User: What is the target, and where does the antibody sit on it?

Model: It is a helix-turn-helix domain protein from Cyanophyceae. The antibody Fv sits mainly against helices and a loop near its C-terminus. A structure prediction model supplies all structures and outcomes here; none is measured.

User: The target sequence is: MTFGVIFVKDLYKSVVNKYMGLVRLRIREYAKERGWTIKEVSERSGVVYSTLRTYARSPGLATVDVTALQKLARTFDVMMEDLIEVVEE

The starting Fv is: VH: QVQLVQSGAEVKKPGASVKVSCKASGYTFAFYAIHWVRQAPGQRLEWMGWIYPGTGDTRYSQKFQDRVTITRDTSTTTAYMELSSLRSEDTAVYYCALRGFLSGSDAIDIWGQGTMVTVSS VL: DIVMTQSPDSLAVSLGERATINCKSSQSLLPDYKGRYRLAWYQQKPGQPPNLLIYWASTRASGVPDRFSGSGSGTDFTLTISSLQAEDVAVYYCHQYQGTRYTFGGGTKVEIK

Structure prediction before any mutation:
Amino acid sequence: MTFGVIFVKDLYKSVVNKYMGLVRLRIREYAKERGWTIKEVSERSGVVYSTLRTYARSPGLATVDVTALQKLARTFDVMMEDLIEVVEE
Amino acid sequence: QVQLVQSGAEVKKPGASVKVSCKASGYTFAFYAIHWVRQAPGQRLEWMGWIYPGTGDTRYSQKFQDRVTITRDTSTTTAYMELSSLRSEDTAVYYCALRGFLSGSDAIDIWGQGTMVTVSS
Amino acid sequence: DIVMTQSPDSLAVSLGERATINCKSSQSLLPDYKGRYRLAWYQQKPGQPPNLLIYWASTRASGVPDRFSGSGSGTDFTLTISSLQAEDVAVYYCHQYQGTRYTFGGGTKVEIK
Repeated sequence: MTFGVIFVKDLYKSVVNKYMGLVRLRIREYAKERGWTIKEVSERSGVVYSTLRTYARSPGLATVDVTALQKLARTFDVMMEDLIEVVEE
Repeated sequence: QVQLVQSGAEVKKPGASVKVSCKASGYTFAFYAIHWVRQAPGQRLEWMGWIYPGTGDTRYSQKFQDRVTITRDTSTTTAYMELSSLRSEDTAVYYCALRGFLSGSDAIDIWGQGTMVTVSS
Repeated sequence: DIVMTQSPDSLAVSLGERATINCKSSQSLLPDYKGRYRLAWYQQKPGQPPNLLIYWASTRASGVPDRFSGSGSGTDFTLTISSLQAEDVAVYYCHQYQGTRYTFGGGTKVEIK
């Protein structure tokens, strides 16, 4: 079962993915290209390490924090769309 | 059903500014970057920049970064491109566009109808 | 910004013959984890908006005839029209969309010889 609820708030404090089902984030791929550890990605992006570790290891996330996605996308210098892989159900 | 509907044609004098609107519908406005691309008559396509409407984050091409400002209004699902200090070579059709994730392609594949901006003395 | 340089600026090809268009980037494009380059090709006919032909360097967009193919890697990319048809007279643009700053090539005009 795939679901998500999107809460659009001023300043975008948290968003639950309504439209994408499960998603995988290409964190390990982009870190590898840059020679960074997951700890270094956390330090460079400002995403809390425990969250980043969960995101990097998950084969399919039901919910993702949009603010964390933006921080990662800026850190890797990619579009958020390039960070996300939709996992088929 | 994804649509980008742009404001009408504009005629401007050199040194003025123009602000083109792009009303988006049929998808979640906040999640997808809106790109701006222009084409002068008989000339190449030029990418100008993008905005993520949910966060307001932008990126501009080096050519335009000193003169272009891209903004949005989330309540009306509308993006805006403002180009200042207009010159005659800024005469072009200006497009807003989306990458085709919603239609199964990866590159820009969803275009507004275009807005002709004419800069003449 | 990555400069995309197309060659030739124009070419004339007899009906049914092969047309080859080259695109070179000022720095090496980076493949994704599946080895795909974010390099696209557009066709634009007079008085019309551009149409997407190829994305990921070699993937044909929906409805694009098999005679169009894309290839290449790194800095060098090619669009091939294996058997030129009359309706293929157009200007063709390469486009890189990796990272966060996109660029288009200068275009190649294809004509019937």

How are residues named?

Model: Numbering is sequential along each chain. Antibody residues carry VH or VL, and unlabelled ones are the target's. Each step is compared with the parent, the best design so far, and its mutations are kept only if it improves on that.

User: Do VH Ala33→Thr, VL Tyr33→Arg and VL Thr100→Ser raise, lower or preserve binding?

Model: They are predicted to lower it. VL Arg33 forms salt bridges with Glu29 and Glu85, but sits near the like-charged Arg24. VH Thr33 lacks the alanine's backbone hydrogen bond to Glu81, and VL Ser100 keeps Asp77 but leaves Met79. The pose shifts, and these costs may outweigh the new bridges.

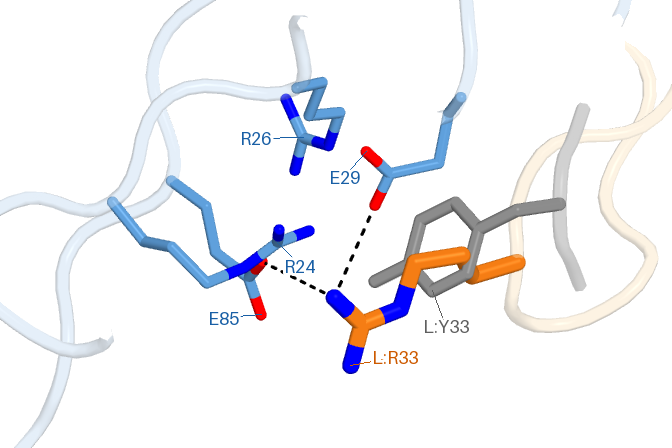
VL Tyr33→Arg with Arg24, Arg26, Glu29 and Glu85; close-ups show old side chains gray, new ones orange and target residues blue. In every panel, a dashed line is a polar contact in that particular model; a bond that most other predictions lack is treated as absent in the text.

User: Suppose I claim VH Asp57→Asn, VH Arg99→Thr and VL Arg36→His make a better binder. Do you agree?

Model: No, predicted binding is far worse, with no reliable placement. Removing the charges behind two salt bridges, VH Asp57 to Arg74 and VH Arg99 to Asp82, probably costs more than relieving VL Arg36's repulsion from Arg26 returns.

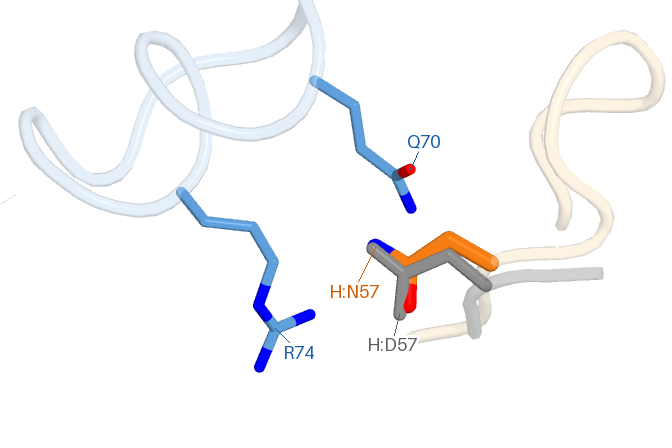
VH Asp57→Asn on the parent's pose, with Gln70 and Arg74.

User: How do VH Ala33→Val, VL Tyr33→Arg and VL Tyr102→Phe affect complex formation?

Model: It is predicted to be strongly disfavoured. In the parent, VH Ala33 bonds to Glu81, VL Tyr33 lies against Arg26 and Glu29, and VL Tyr102 grazes Met79. Without a dependable pose, the cause stays unclear.

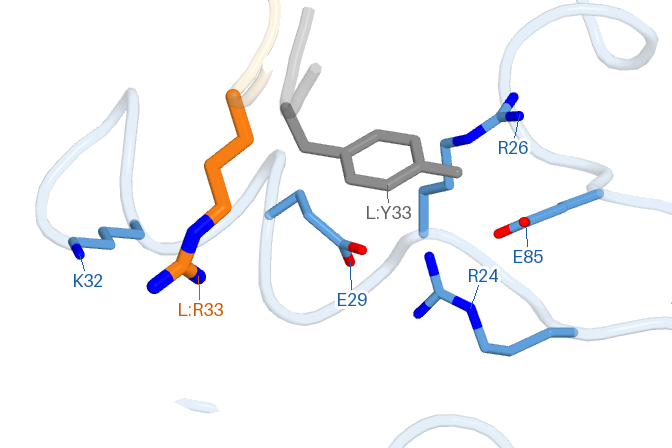
VL Tyr33→Arg on the parent's pose, with Arg24, Arg26, Glu29, Lys32 and Glu85.

User: Does binding rise, fall or hold with VH Ala33→His, VH Tyr52→Trp and VH Thr55→Ile?

Model: It is expected to fall. VH His33 keeps the Glu81 bond and VH Ile55 still meets Gln70. VH Trp52, however, lacks the tyrosine's hydroxyl and loses its hydrogen bonds to Glu81 and the Met80 backbone, a plausible cost as the pose moves.

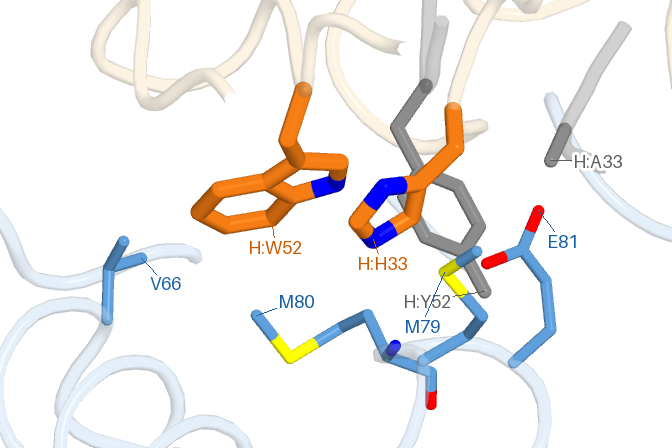
VH Tyr52→Trp and VH Ala33→His with Val66, Met79, Met80 and Glu81.

User: Would you agree that VH Phe31→Ile, VL Tyr33→Trp and VL Lys34→Leu improve the binder?

Model: No, it is modelled as far weaker, with no convincing pose. VH Phe31's ring rests on Ile6 and Val66 in the parent, VL Tyr33 hydrogen-bonds to Glu85, and VL Lys34 brushes that glutamate. Which change matters is unresolved.

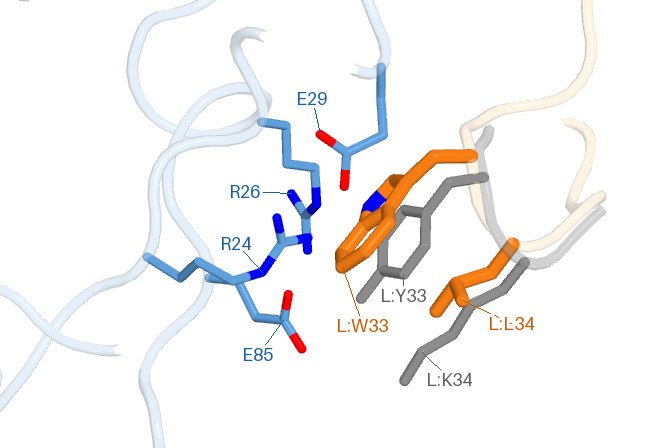
VL Tyr33→Trp and VL Lys34→Leu on the parent's pose, with Arg24, Arg26, Glu29 and Glu85.

User: What is the forecast for VH Pro53→Leu, VL Thr100→Asn and VL Tyr102→Phe?

Model: Complex formation is predicted to be about unchanged, so the parent stays. VH position 53 remains out of contact, VL Asn100 reproduces the threonine's hydrogen bond to Asp77, and VL Phe102 settles against Met79. Glu81 trades its bond to VH Ala33 for a salt bridge with VH Arg99.

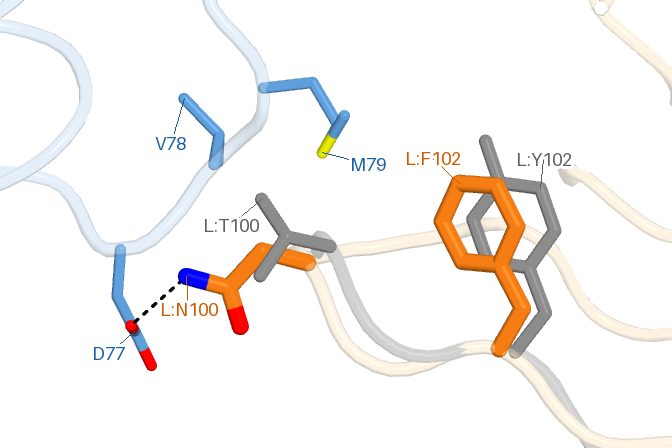
VL Thr100→Asn and VL Tyr102→Phe with Asp77, Val78 and Met79.

User: Which way do VH Arg99→Met, VH Asp106→Asn and VL Tyr97→Arg move binding?

Model: Down, in the prediction. Neutral VH Met99 loses the Asp82 salt bridge, while VH position 106 stays out of contact. VL Arg97 newly pairs with Glu81 and Asp82, but the pose shifts and hydrogen bonds to Glu81 and Gln70 disappear. Charge supplied from elsewhere apparently fails to compensate.

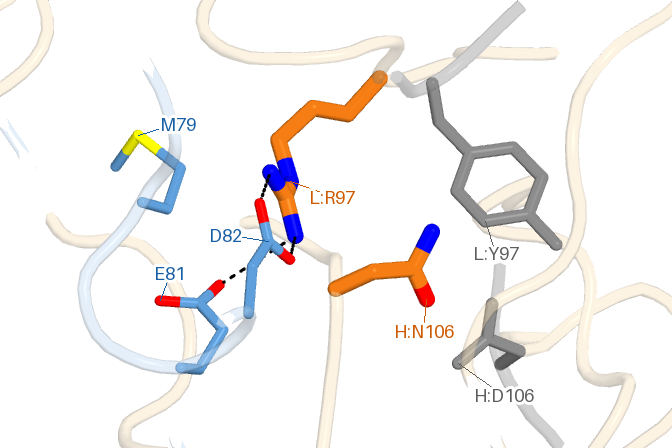
VL Tyr97→Arg and VH Asp106→Asn with Met79, Glu81 and Asp82.

User: I claim VH Ala30→Thr, VH Arg99→His and VL Thr100→Ser give a better binder. Agree?

Model: I disagree; computed binding is far worse, and the placement is uncertain. VH Ala30 has no steady contact to lose, and serine retains VL Thr100's hydroxyl. Histidine, short and mostly neutral, is the likelier problem, replacing the arginine paired with Asp82.

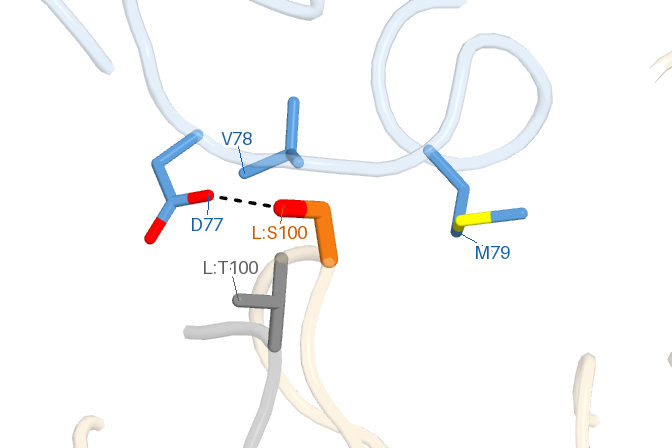
VL Thr100→Ser with Asp77, Val78 and Met79.

User: What happens to the complex with VH Arg59→Phe, VH Arg99→Phe and VL Tyr33→Leu?

Model: Its formation is predicted to be heavily disfavoured, with no trustworthy pose. Phenylalanines cannot replace the arginines' salt bridges to Asp77 and Asp82, nor can leucine hydrogen-bond to Glu85. These greasy groups probably suit the acidic surface poorly.

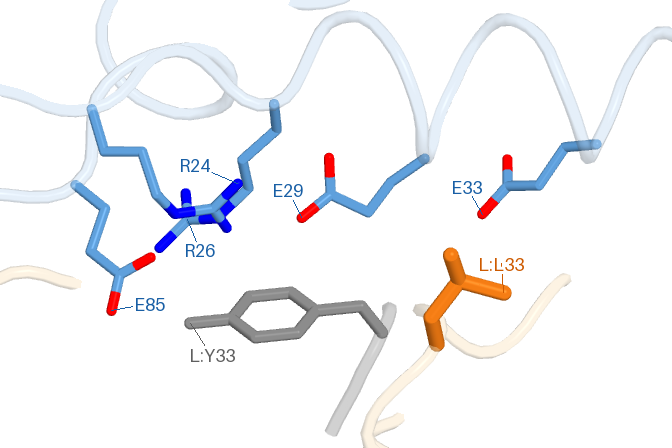
VL Tyr33→Leu on the parent's pose, with Arg24, Arg26, Glu29, Glu33 and Glu85.

User: Do VH Trp50→Met, VH Pro53→Asn and VH Asp57→His raise, lower or preserve binding?

Model: They sharply lower predicted binding, leaving no clear pose. VH Pro53 makes no steady contact, so suspicion falls on losing the broad ring against Met79 and the negative charge facing Arg74.

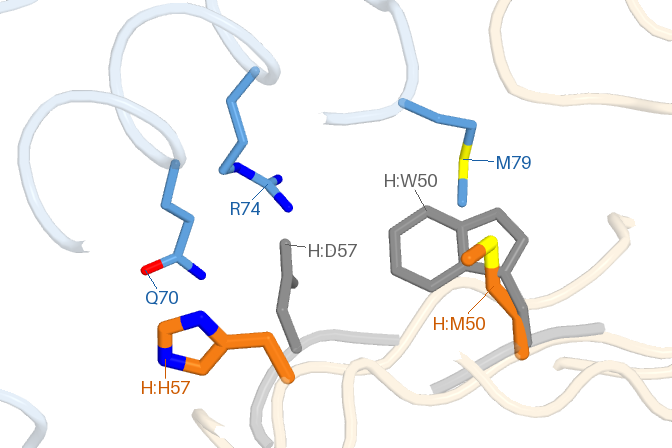
VH Asp57→His and VH Trp50→Met on the parent's pose, with Gln70, Arg74 and Met79.

User: Is it fair to claim that VH Ala33→His, VH Gly54→Tyr and VL Tyr33→Arg beat the parent?

Model: No, binding is expected to be much worse, and no pose is dependable. The parent's bonds from VH Ala33 to Glu81 and VL Tyr33 to Glu85 are at stake. VH Gly54 has no steady contact, though replacing a glycine could strain its loop.

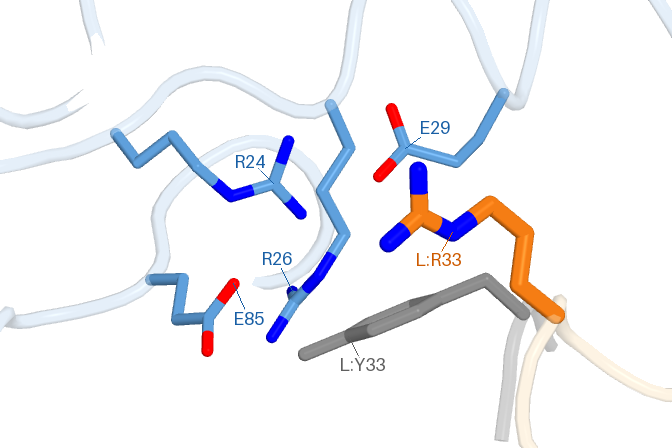
VL Tyr33→Arg on the parent's pose, with Arg24, Arg26, Glu29 and Glu85.

User: What do you predict for VH Thr55→Ser, VH Asp57→Glu and VH Arg59→Tyr?

Model: Complex formation is strongly disfavoured in the model, which cannot place the antibody reliably. Serine offers less surface to Gln70, glutamate lengthens the acid facing Arg74, and tyrosine removes the Asp77 salt bridge. The CDR-H2 loop may not absorb all three.

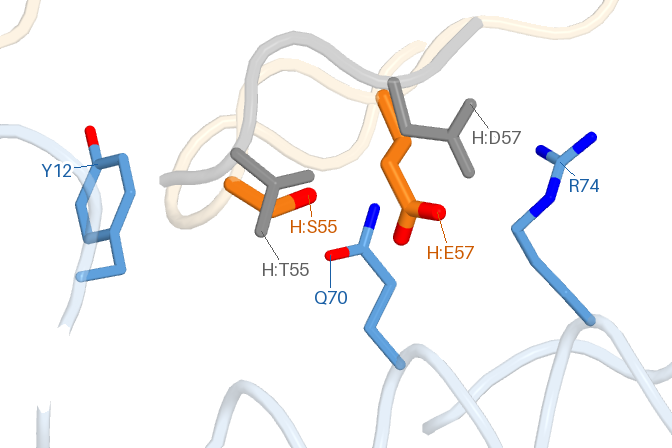
VH Asp57→Glu and VH Thr55→Ser on the parent's pose, with Tyr12, Gln70 and Arg74.

User: Does binding rise, fall or hold with VH Thr28→Pro, VH Asp57→Glu and VL Gly99→Ser?

Model: It is predicted to fall. VH Glu57 keeps both Gln70 and Arg74, VL Ser99 adds a hydrogen bond to Asp77, and VH position 28 stays out of contact. Yet the pose shifts and VH Ala33 releases Glu81. The longer acid might nudge the antibody, but the contacts don't settle it.

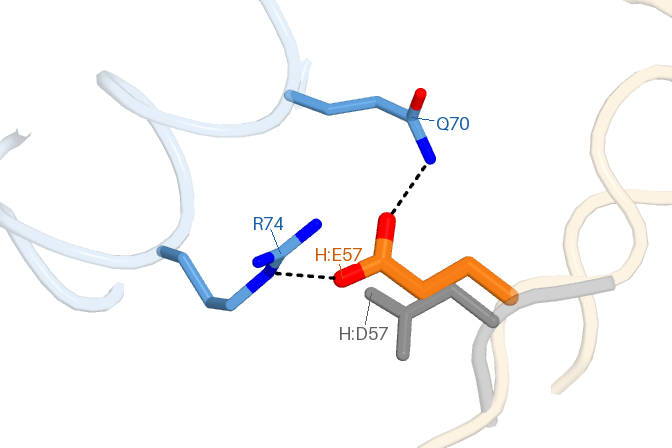
VH Asp57→Glu with Gln70 and Arg74.

User: Agree or disagree: VH Gly54→Leu, VH Phe101→Lys and VL Thr100→Trp make a better binder?

Model: Disagree; modelled binding is worse. VH Leu54 reaches Val66, and VH Lys101 bridges to Asp82 but approaches the positive Arg26. Bulky VL Trp100 loses the Asp77 hydrogen bond, and in the shifted pose VH Tyr52 loses Glu81. Those losses probably outweigh the gains.

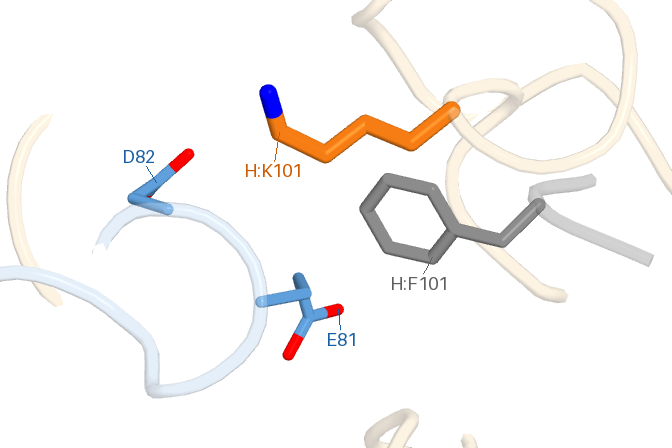
VH Phe101→Lys with Glu81 and Asp82.

User: How does complex formation respond to VH Phe29→Asn, VH Arg99→Lys and VL Thr100→Ser?

Model: It is predicted to be favoured, and this becomes the parent. VH Asn29 hydrogen-bonds to the Leu11 backbone, where phenylalanine had no steady contact. VH Lys99 stays positive but pairs with Glu81 instead of Asp82, and VL Ser100 retains Asp77. The pose shifts and VH Ala33 loses Glu81, so that bond seems dispensable. No single mutation can take the credit.

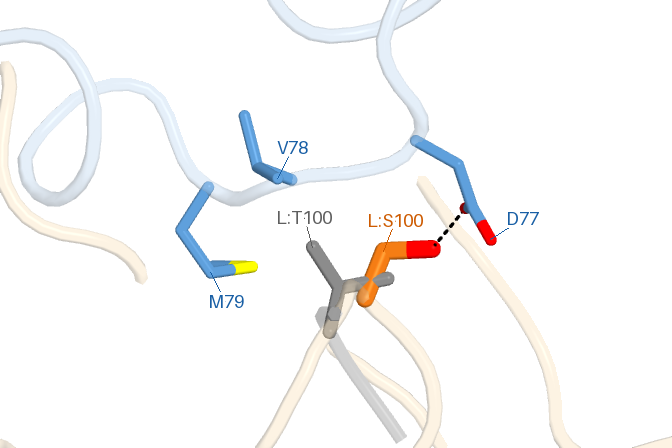
VL Thr100→Ser with Asp77, Val78 and Met79.

User: Which way do VH Pro53→Thr, VH Ser105→Thr and VL Leu29→Ile move binding?

Model: They roughly preserve it in the prediction, and are not kept. The pose moves, but none of these positions steadily contacts the target before or after.

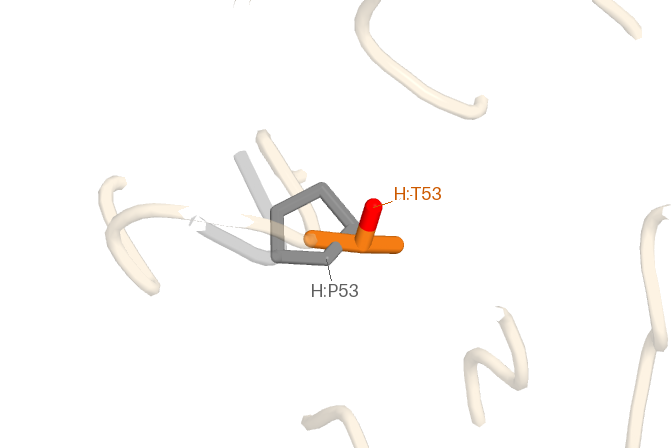
Close-up of VH Pro53→Thr, with no target residue near enough to draw.

User: I claim VH Thr55→Ile, VL Leu30→Lys and VL Tyr33→Pro improve on the parent. Agree?

Model: Yes, predicted binding is better, and all three are kept. VH Ile55 nestles against Gln70 and Met80, where threonine only skimmed the surface. VL Lys30 just reaches Glu33, VL Pro33 retains the tyrosine's contacts with Arg26 and Glu29, and VH Phe101 gains Val15. Added hydrophobic packing may explain it, although VH Ile55 also appears in an earlier, weaker variant.

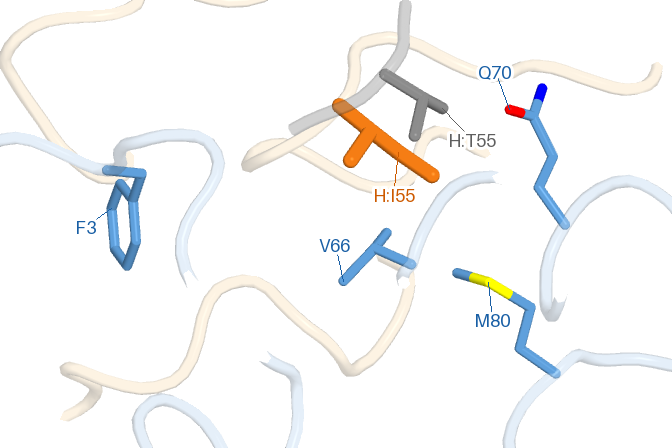
VH Thr55→Ile with Phe3, Val66, Gln70 and Met80.

User: Which design is best overall?

Model: This newest parent, combining VH Phe29→Asn, VH Thr55→Ile, VH Arg99→Lys, VL Leu30→Lys, VL Tyr33→Pro and VL Thr100→Ser. It is predicted to bind far better than the start, with a confidently modelled interface.

Its sequence is: VH: QVQLVQSGAEVKKPGASVKVSCKASGYTNAFYAIHWVRQAPGQRLEWMGWIYPGIGDTRYSQKFQDRVTITRDTSTTTAYMELSSLRSEDTAVYYCALKGFLSGSDAIDIWGQGTMVTVSS VL: DIVMTQSPDSLAVSLGERATINCKSSQSLKPDPKGRYRLAWYQQKPGQPPNLLIYWASTRASGVPDRFSGSGSGTDFTLTISSLQAEDVAVYYCHQYQGSRYTFGGGTKVEIK

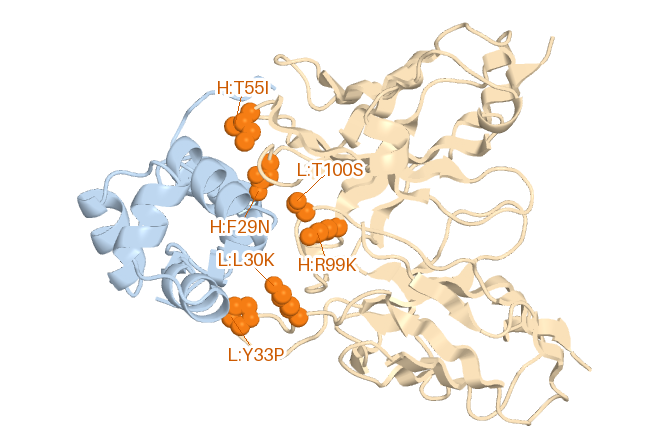
The final complex, target pale blue and antibody pale orange, with side chains that differ from the start as orange spheres.

User: What does this target want from a binder?

Model: The predictions favour matched charges around a hydrophobic centre. VH Arg59, VH Lys99 and VL Arg38 meet Asp77, Glu81 and Asp82, while VH Asp57 answers Arg74. Aromatic VH Phe31, VH Trp50 and VH Tyr52, together with VH Ile55, cover Met79 and Met80, and the tyrosine adds hydrogen bonds. Small polar groups suit VL position 100 beside Asp77 and VH position 29 beside the Leu11 backbone, while VH Phe101 and VH Leu102 cover Val15.

The predictions argue against neutralising VH positions 57, 59 or 99, putting tryptophan at VH position 52 or VL position 100, and adding salt bridges at the expense of existing contacts. Since mutations always come in threes, each preference remains an inference.